Designing a nanobody against a bacterial SCP2 domain

The target is a bacterial SCP2 domain-containing protein, or possibly one domain of it: MYENAKQVFEEKIATKIKTDPSKAKAIGALVVFHITGAQQGDWTLDCSKEPAILAEGGTEGAKVEVTMSEEDFVKLANGGLNPQMAFLGGKLKVKGDMGLAIKLGQILT

The binder is a nanobody that starts as: QVQLVETGGGLVQPGGSLRLSCTASGFTVSSYPSTWYRQAPGKQRELVAVITNGDSETNYTDSVRGRFTISRDNTKNMVYLQMNSLKPEDTAVYYCNVGFNPSWGQGTQVTVSS

Folding the sequences together gives this model.
Amino acid sequence: MYENAKQVFEEKIATKIKTDPSKAKAIGALVVFHITGAQQGDWTLDCSKEPAILAEGGTEGAKVEVTMSEEDFVKLANGGLNPQMAFLGGKLKVKGDMGLAIKLGQILT
Amino acid sequence: QVQLVETGGGLVQPGGSLRLSCTASGFTVSSYPSTWYRQAPGKQRELVAVITNGDSETNYTDSVRGRFTISRDNTKNMVYLQMNSLKPEDTAVYYCNVGFNPSWGQGTQVTVSS
């Protein structure tokens, strides 16, 4: 079980892009995550690179931006929140290319 | 090899109803969440409805809430979208998905026109 957003990015997502690079390649674009809450912060997943690059901090020009609270993001990563339910319920907000956001689900879950 | 085949679309008048069906082969639909998306001309594909695996919770985008119903028949390995009180703004190609399958079917065209 992951306890915070940093663990999710550095352990779950970093491992997923290393062990199955085809999912990041299918996105092929720059993605930014806006994590809100007490330990708010931005994270960048650059799938335009091979291998994809994960970095703490935001950037401009992302094709997809995802906004979630840290609590909901951790719950999603632990299997306690379905991403499509979260999107329709307003807990997961997407700005930009929806087609790429759908593919991002394979990396986040 | 996963295949998704959407059927049941057509031309209807405003206020009409259609039932869309989704057949998934190579996939057990009860093991994954199932979704319907739609794409209108010139617009991005948007999520319309979701049904979770296990407890079968559902949710819908606001513009269809109360009019559309997603359901699943595990014995037939099928997913459905019942669309009632159709409006011209519902005109789109409709796609199902099971899990986060990266492959899309051809979709089924729904046209609501007076």

The site on the target is mostly helical, with one patch running from Asn82 to Gly89 and another from Gly96 to Thr109. Numbering is sequential along each chain and follows no antibody scheme. None of these binders has been made or tested, so structures and binding effects alike are predictions. Each mutant is built on, and compared with, the best design so far, called the working design.

Q: Gly99Asn replaces a binder CDR3 residue that grazes target Gln84. Is this mutant predicted to be a weaker or stronger partner?

A: Stronger, it appears, and it becomes the working design. Asn99 only brushes target Gln106, so the contacts do not explain the gain.

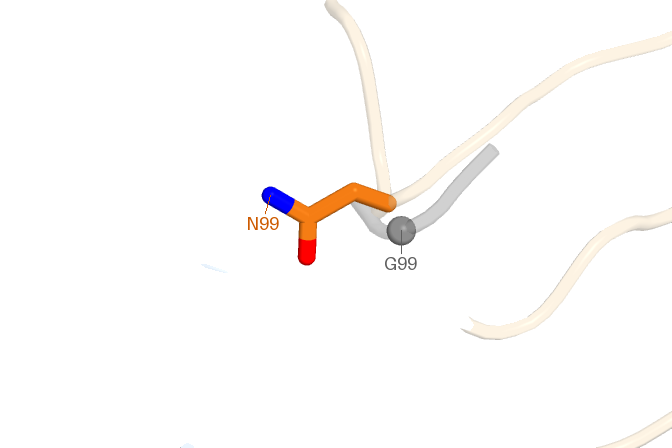
Gly99Asn is shown with the old residue gray and the new one orange; target residues, blue in close-ups, are too distant to appear here. Here and below, any dashes link polar atoms that lie close in one sampled model; only those that persist from model to model count as bonds in the text.

Q: In the binder's CDR3, Phe100 rests against target Pro83, Gln84, Gly105 and Thr109. Does Phe100Arg make the binder less effective?

A: Yes, by prediction, so Phe100 stays. Arg100 merely skims target Gln106, and binder Tyr37 loses its hydrogen bond to target Gln84. A flexible, charged chain probably cannot replace a flat, nonpolar ring here.

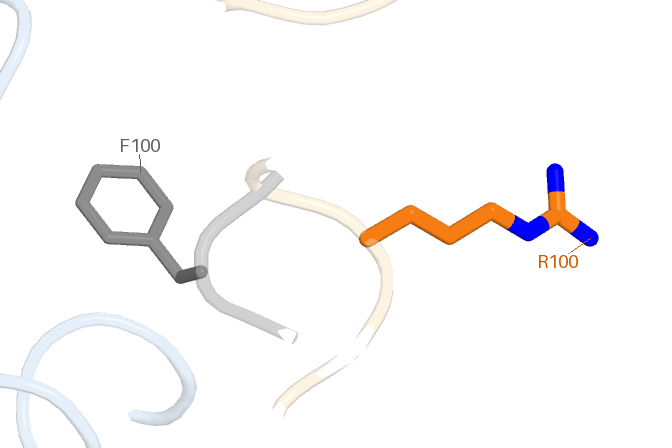
Phe100Arg is shown with the old binder laid onto the new pose and no target residue in range.

Q: Binder Asn59, in CDR2, lies against target Met85 and Leu88. Might the Asn59Gln mutant be expected to bind more poorly?

A: Yes, much poorer binding is expected, and Asn59 remains. Gln59 meets the same residues, so the contacts offer no explanation, though its extra length may be hard to accommodate.

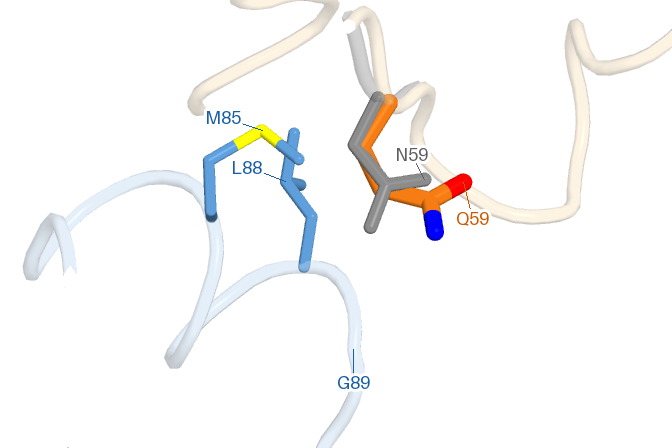
Asn59Gln is shown with target Met85, Leu88 and Gly89.

Q: Binder Thr52, also in CDR2, contacts target Asn82 and Met85. Is Thr52Leu likely to harm binding?

A: No, a benefit is predicted, and Leu52 joins the working design. Its partners are unchanged, but a larger, nonpolar side chain plausibly fits the greasy methionine better.

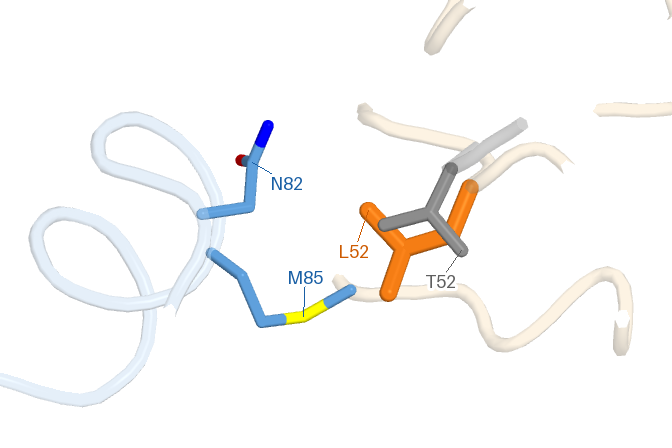
Thr52Leu is shown with target Asn82 and Met85.

Q: Binder Phe100 now sits against target Pro83, Gln84 and Gly105. True or false: with Phe100Leu, predicted binding falls below that of the working design.

A: True, and by a wide margin, so the substitution is dropped. Leu100 contacts target Gln84 and makes a backbone hydrogen bond to Gln106. However, binder Tyr37 loses its hydrogen bond to target Gln84, and binder Gln44 loses both its hydrogen bond and its packing with target Met98. Hydrophobicity alone seems insufficient without the ring's shape.

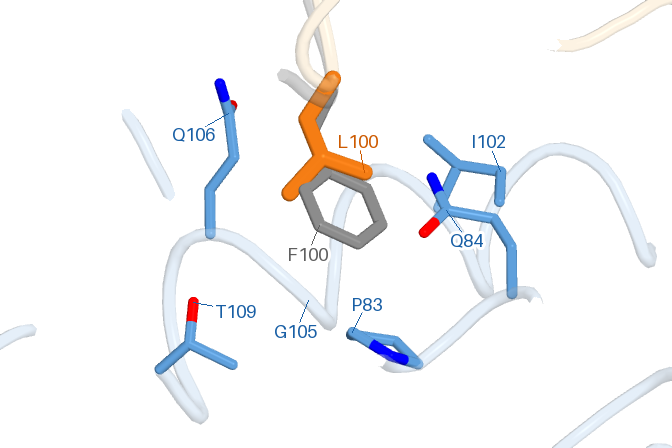
Phe100Leu is shown with target Pro83, Gln84, Ile102, Gly105, Gln106 and Thr109.

Q: Binder Pro33, in CDR1, lightly touches target Asn82 and Gln84. How does Pro33Thr alter the interaction?

A: The modelled interaction is enhanced, and Thr33 is carried forward. It touches the same pair just as lightly, but binder Asn99 gains a backbone hydrogen bond to target Gln84, and binder Phe100 reaches target Ile102. Replacing the rigid proline may let neighbouring CDR3 settle against the target.

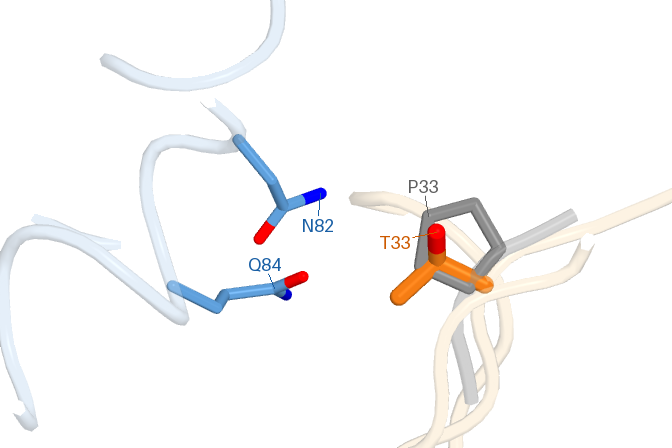
Pro33Thr is shown with target Asn82 and Gln84.

Q: Binder Thr28, in CDR1, has no lasting contact with the target. Is the Thr28Ile mutant a weaker or stronger partner?

A: Neither, according to the prediction, and Thr28 stays. Ile28 also fails to engage the target, which probably leaves its added hydrophobicity unused.

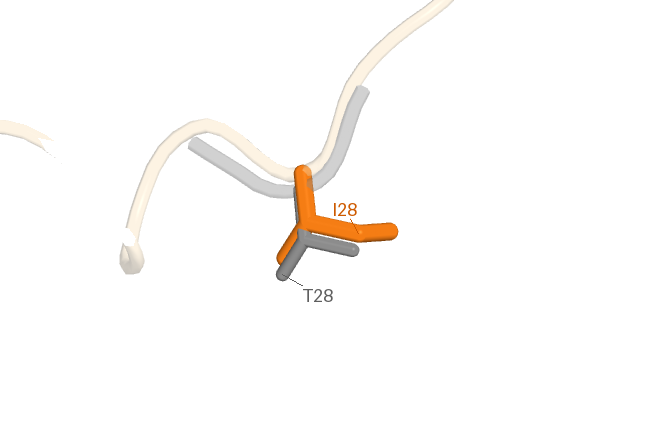
Thr28Ile is shown with no target residue near enough to draw.

Q: Binder Phe100 now contacts target Pro83, Gln84, Ile102 and Gly105. Does Phe100Tyr make the binder less effective?

A: Yes, far less in the model, so Phe100 is retained. Tyr100 keeps target Pro83, Gln84 and Gly105 but trades Ile102 for Thr109, and binder Gln44 stops packing against target Met98. The added hydroxyl needs room and a polar partner, and may shift the ring.

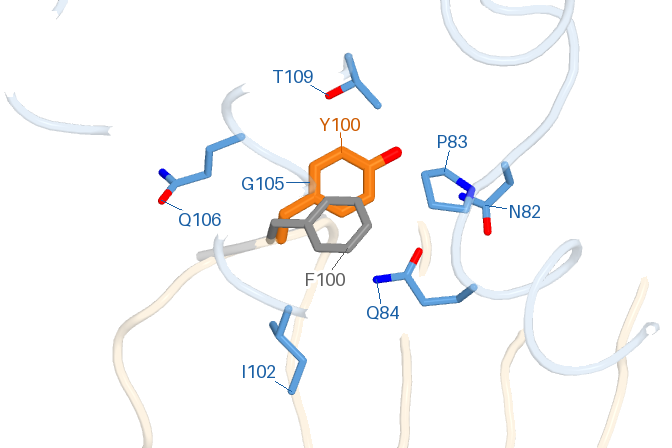
Phe100Tyr is shown with target Asn82, Pro83, Gln84, Ile102, Gly105, Gln106 and Thr109.

Q: Binder Gly54, in CDR2, makes no consistent target contact. Might the Gly54Ser mutant bind more poorly?

A: No, similar binding is expected, and the working design is unchanged. Ser54 finds no steady partner on the target either, so its hydroxyl presumably adds little.

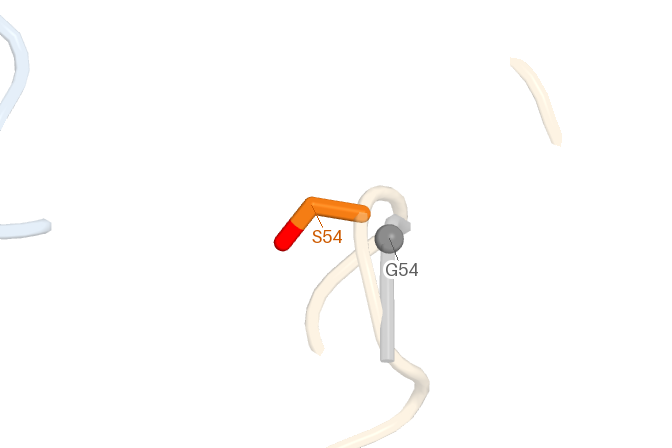
Gly54Ser is shown with no target residue near enough to draw.

Q: Binder Thr35, in CDR1, presses against target Gln84. Is Thr35His likely to harm binding?

A: Yes, severe harm is predicted, and Thr35 stays. The mutant cannot be placed reliably on the target, so its contacts are unknown. A bulky imidazole ring may crowd target Gln84.

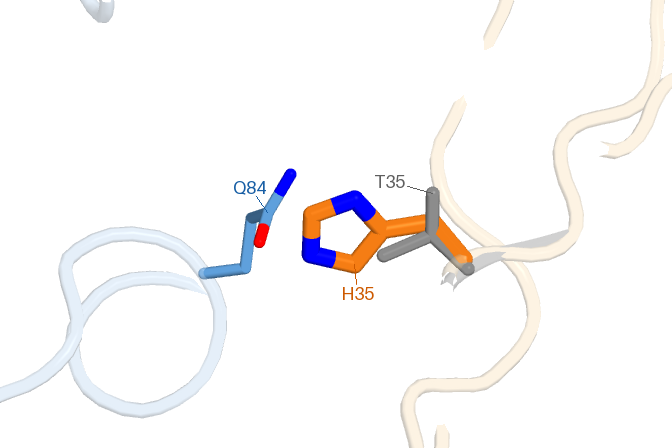
Thr35His is shown with target Gln84, the mutant laid onto the earlier design's pose.

Q: Binder Thr33 grazes target Asn82 and Gln84. True or false: with Thr33Asp, the binder is predicted to bind less well than the working design.

A: True, much less well, so Thr33 is kept. Asp33 does form a hydrogen bond to target Asn82, but stripping water from a charged carboxylate may cost more than that bond repays.

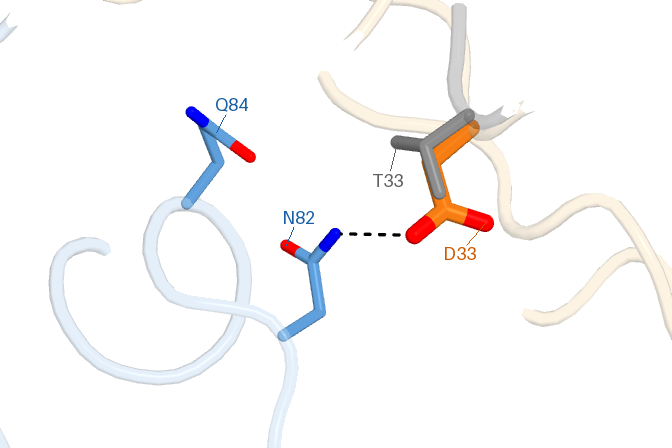
Thr33Asp is shown with target Asn82 and Gln84.

Q: With Leu52 and Thr33 in the binder, its Phe100 lies against target Pro83, Gln84, Ile102 and Gly105. How does Phe100Arg alter the interaction in this setting?

A: The computed interaction is greatly diminished, and the mutant is discarded. Arg100 holds no stable target contact, and binder Asn99 loses its backbone hydrogen bond to target Gln84. The ring seems to support its neighbour's contact as well as its own.

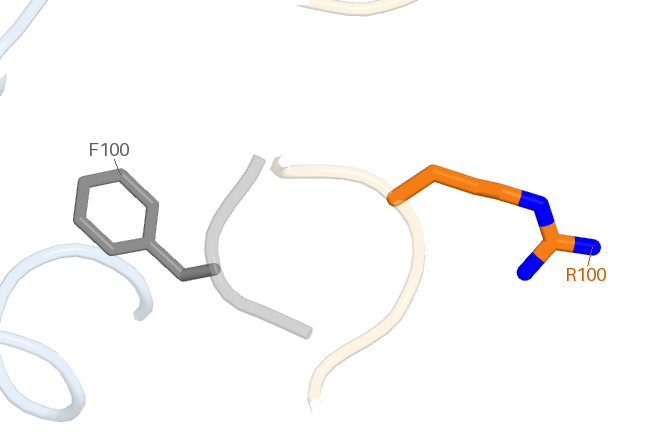
Phe100Arg is shown with the old binder laid onto the new pose and no target residue close enough to draw.

Q: Binder Thr58, in CDR2, only brushes target Met85. Is the Thr58Gln mutant predicted to be a weaker or stronger partner?

A: Apparently neither, so Thr58 remains. Gln58 makes the same faint contact, suggesting a position on the rim with room to spare.

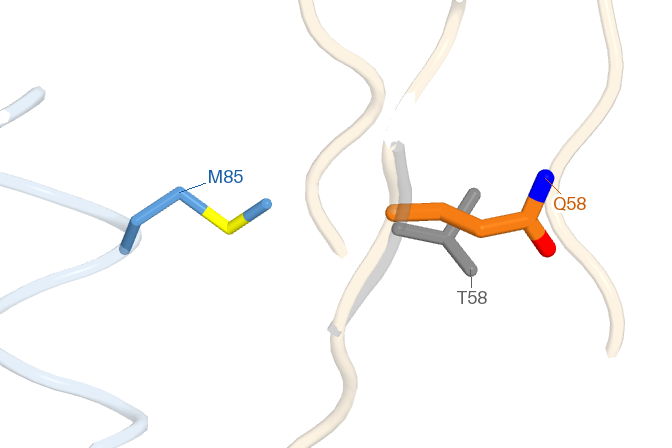
Thr58Gln is shown with target Met85.

Q: Phe100Thr removes the binder ring that contacts target Pro83, Gln84, Ile102 and Gly105. Does it make the binder less effective?

A: Yes, predicted binding is weaker, and Phe100 stays. Thr100 meets only target Gly105 and Gln106, and is probably too short to bridge the two patches.

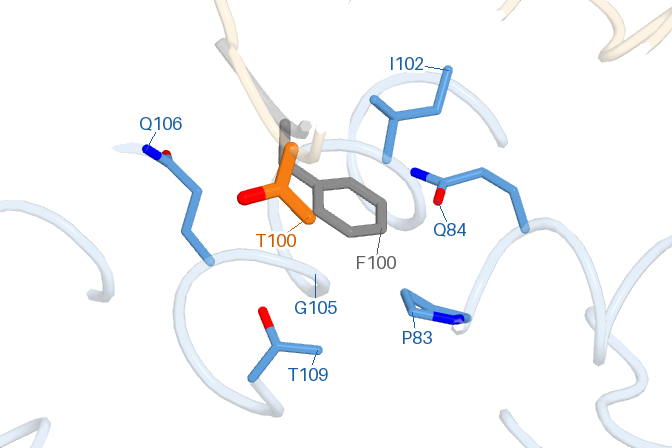
Phe100Thr is shown with target Pro83, Gln84, Ile102, Gly105, Gln106 and Thr109.

Q: Binder Pro102, in CDR3, leans on target Gln106. Might the Pro102Gly mutant bind more poorly?

A: Yes, far poorer binding is expected, so Pro102 is kept. Gly102 hardly reaches target Gln106. Binder Asn99 also loses its backbone hydrogen bond to target Gln84, and binder Phe100 no longer packs against target Pro83 and Gln84. Proline's stiffness likely holds the loop in shape.

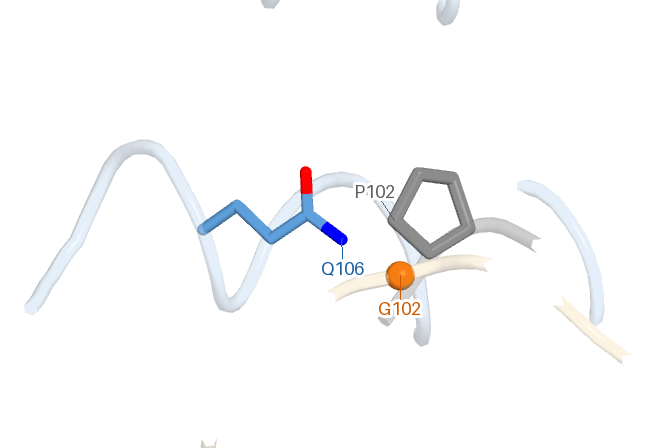
Pro102Gly is shown with target Gln106.

Q: Asn59Phe puts an aromatic ring where the binder meets target Met85 and Leu88. Is it likely to harm binding?

A: Yes, the predicted harm is large, and Asn59 stays. No dependable binding arrangement emerges for this mutant. Since polar glutamine and nonpolar phenylalanine both fare badly, size may be the limit.

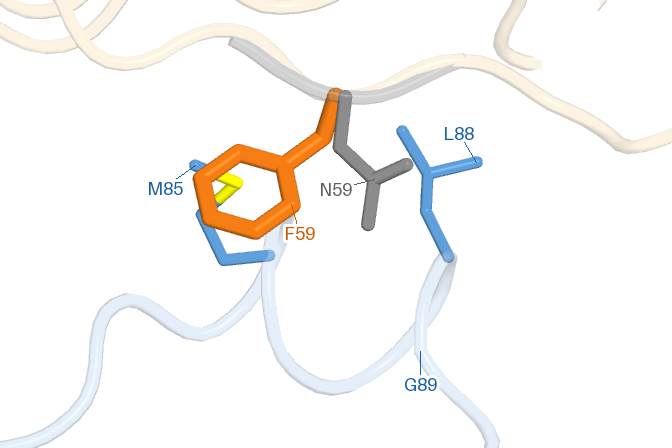
Asn59Phe is shown with target Met85, Leu88 and Gly89, the mutant laid onto the earlier design's pose.

The best design overall carries Gly99Asn, Thr52Leu and Pro33Thr. It has a confidently modelled interface and is predicted to bind far better than the starting nanobody.

Its sequence is: QVQLVETGGGLVQPGGSLRLSCTASGFTVSSYTSTWYRQAPGKQRELVAVILNGDSETNYTDSVRGRFTISRDNTKNMVYLQMNSLKPEDTAVYYCNVNFNPSWGQGTQVTVSS

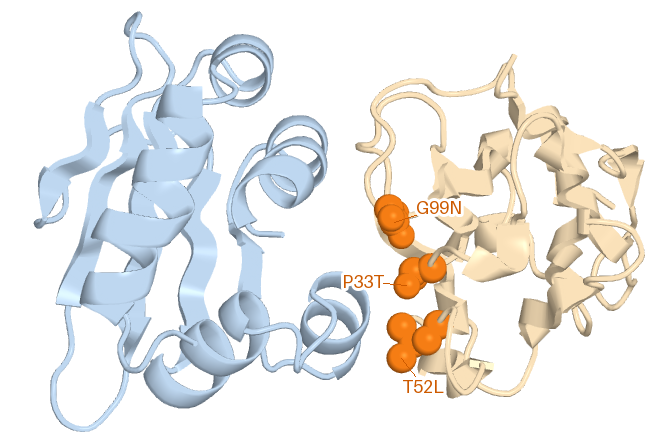
The final complex is shown with the target pale blue, the binder pale orange and the substituted side chains as orange spheres.

The predictions favor a binder that surrounds target Gln84 and covers the nonpolar surface nearby. Binder Tyr37 and Asn99 hydrogen-bond to that glutamine, the latter through a backbone bond, while the compact Thr35 rests against it. Binder Leu47 and Val50 together cover target Met85, Phe87 and Leu88, binder Tyr37 and Trp104 meet target Ile102, and binder Gln44 bonds to the backbone of target Gly96 and Met98. The roles of Val50 and these framework residues rest on modelled contacts alone, since none is varied.

Among the binder positions explored, the predictions favor phenylalanine at 100 to bridge both patches, rigid proline at 102, asparagine over glycine at 99, nonpolar leucine at 52 and uncharged threonine at 33. They disfavor larger side chains at 35 and 59, aspartate at 33, glycine at 102 and every replacement tried for Phe100, even tyrosine. The substitutions at 28, 54 and 58, where the binder has little or no contact with the target, make no clear predicted difference.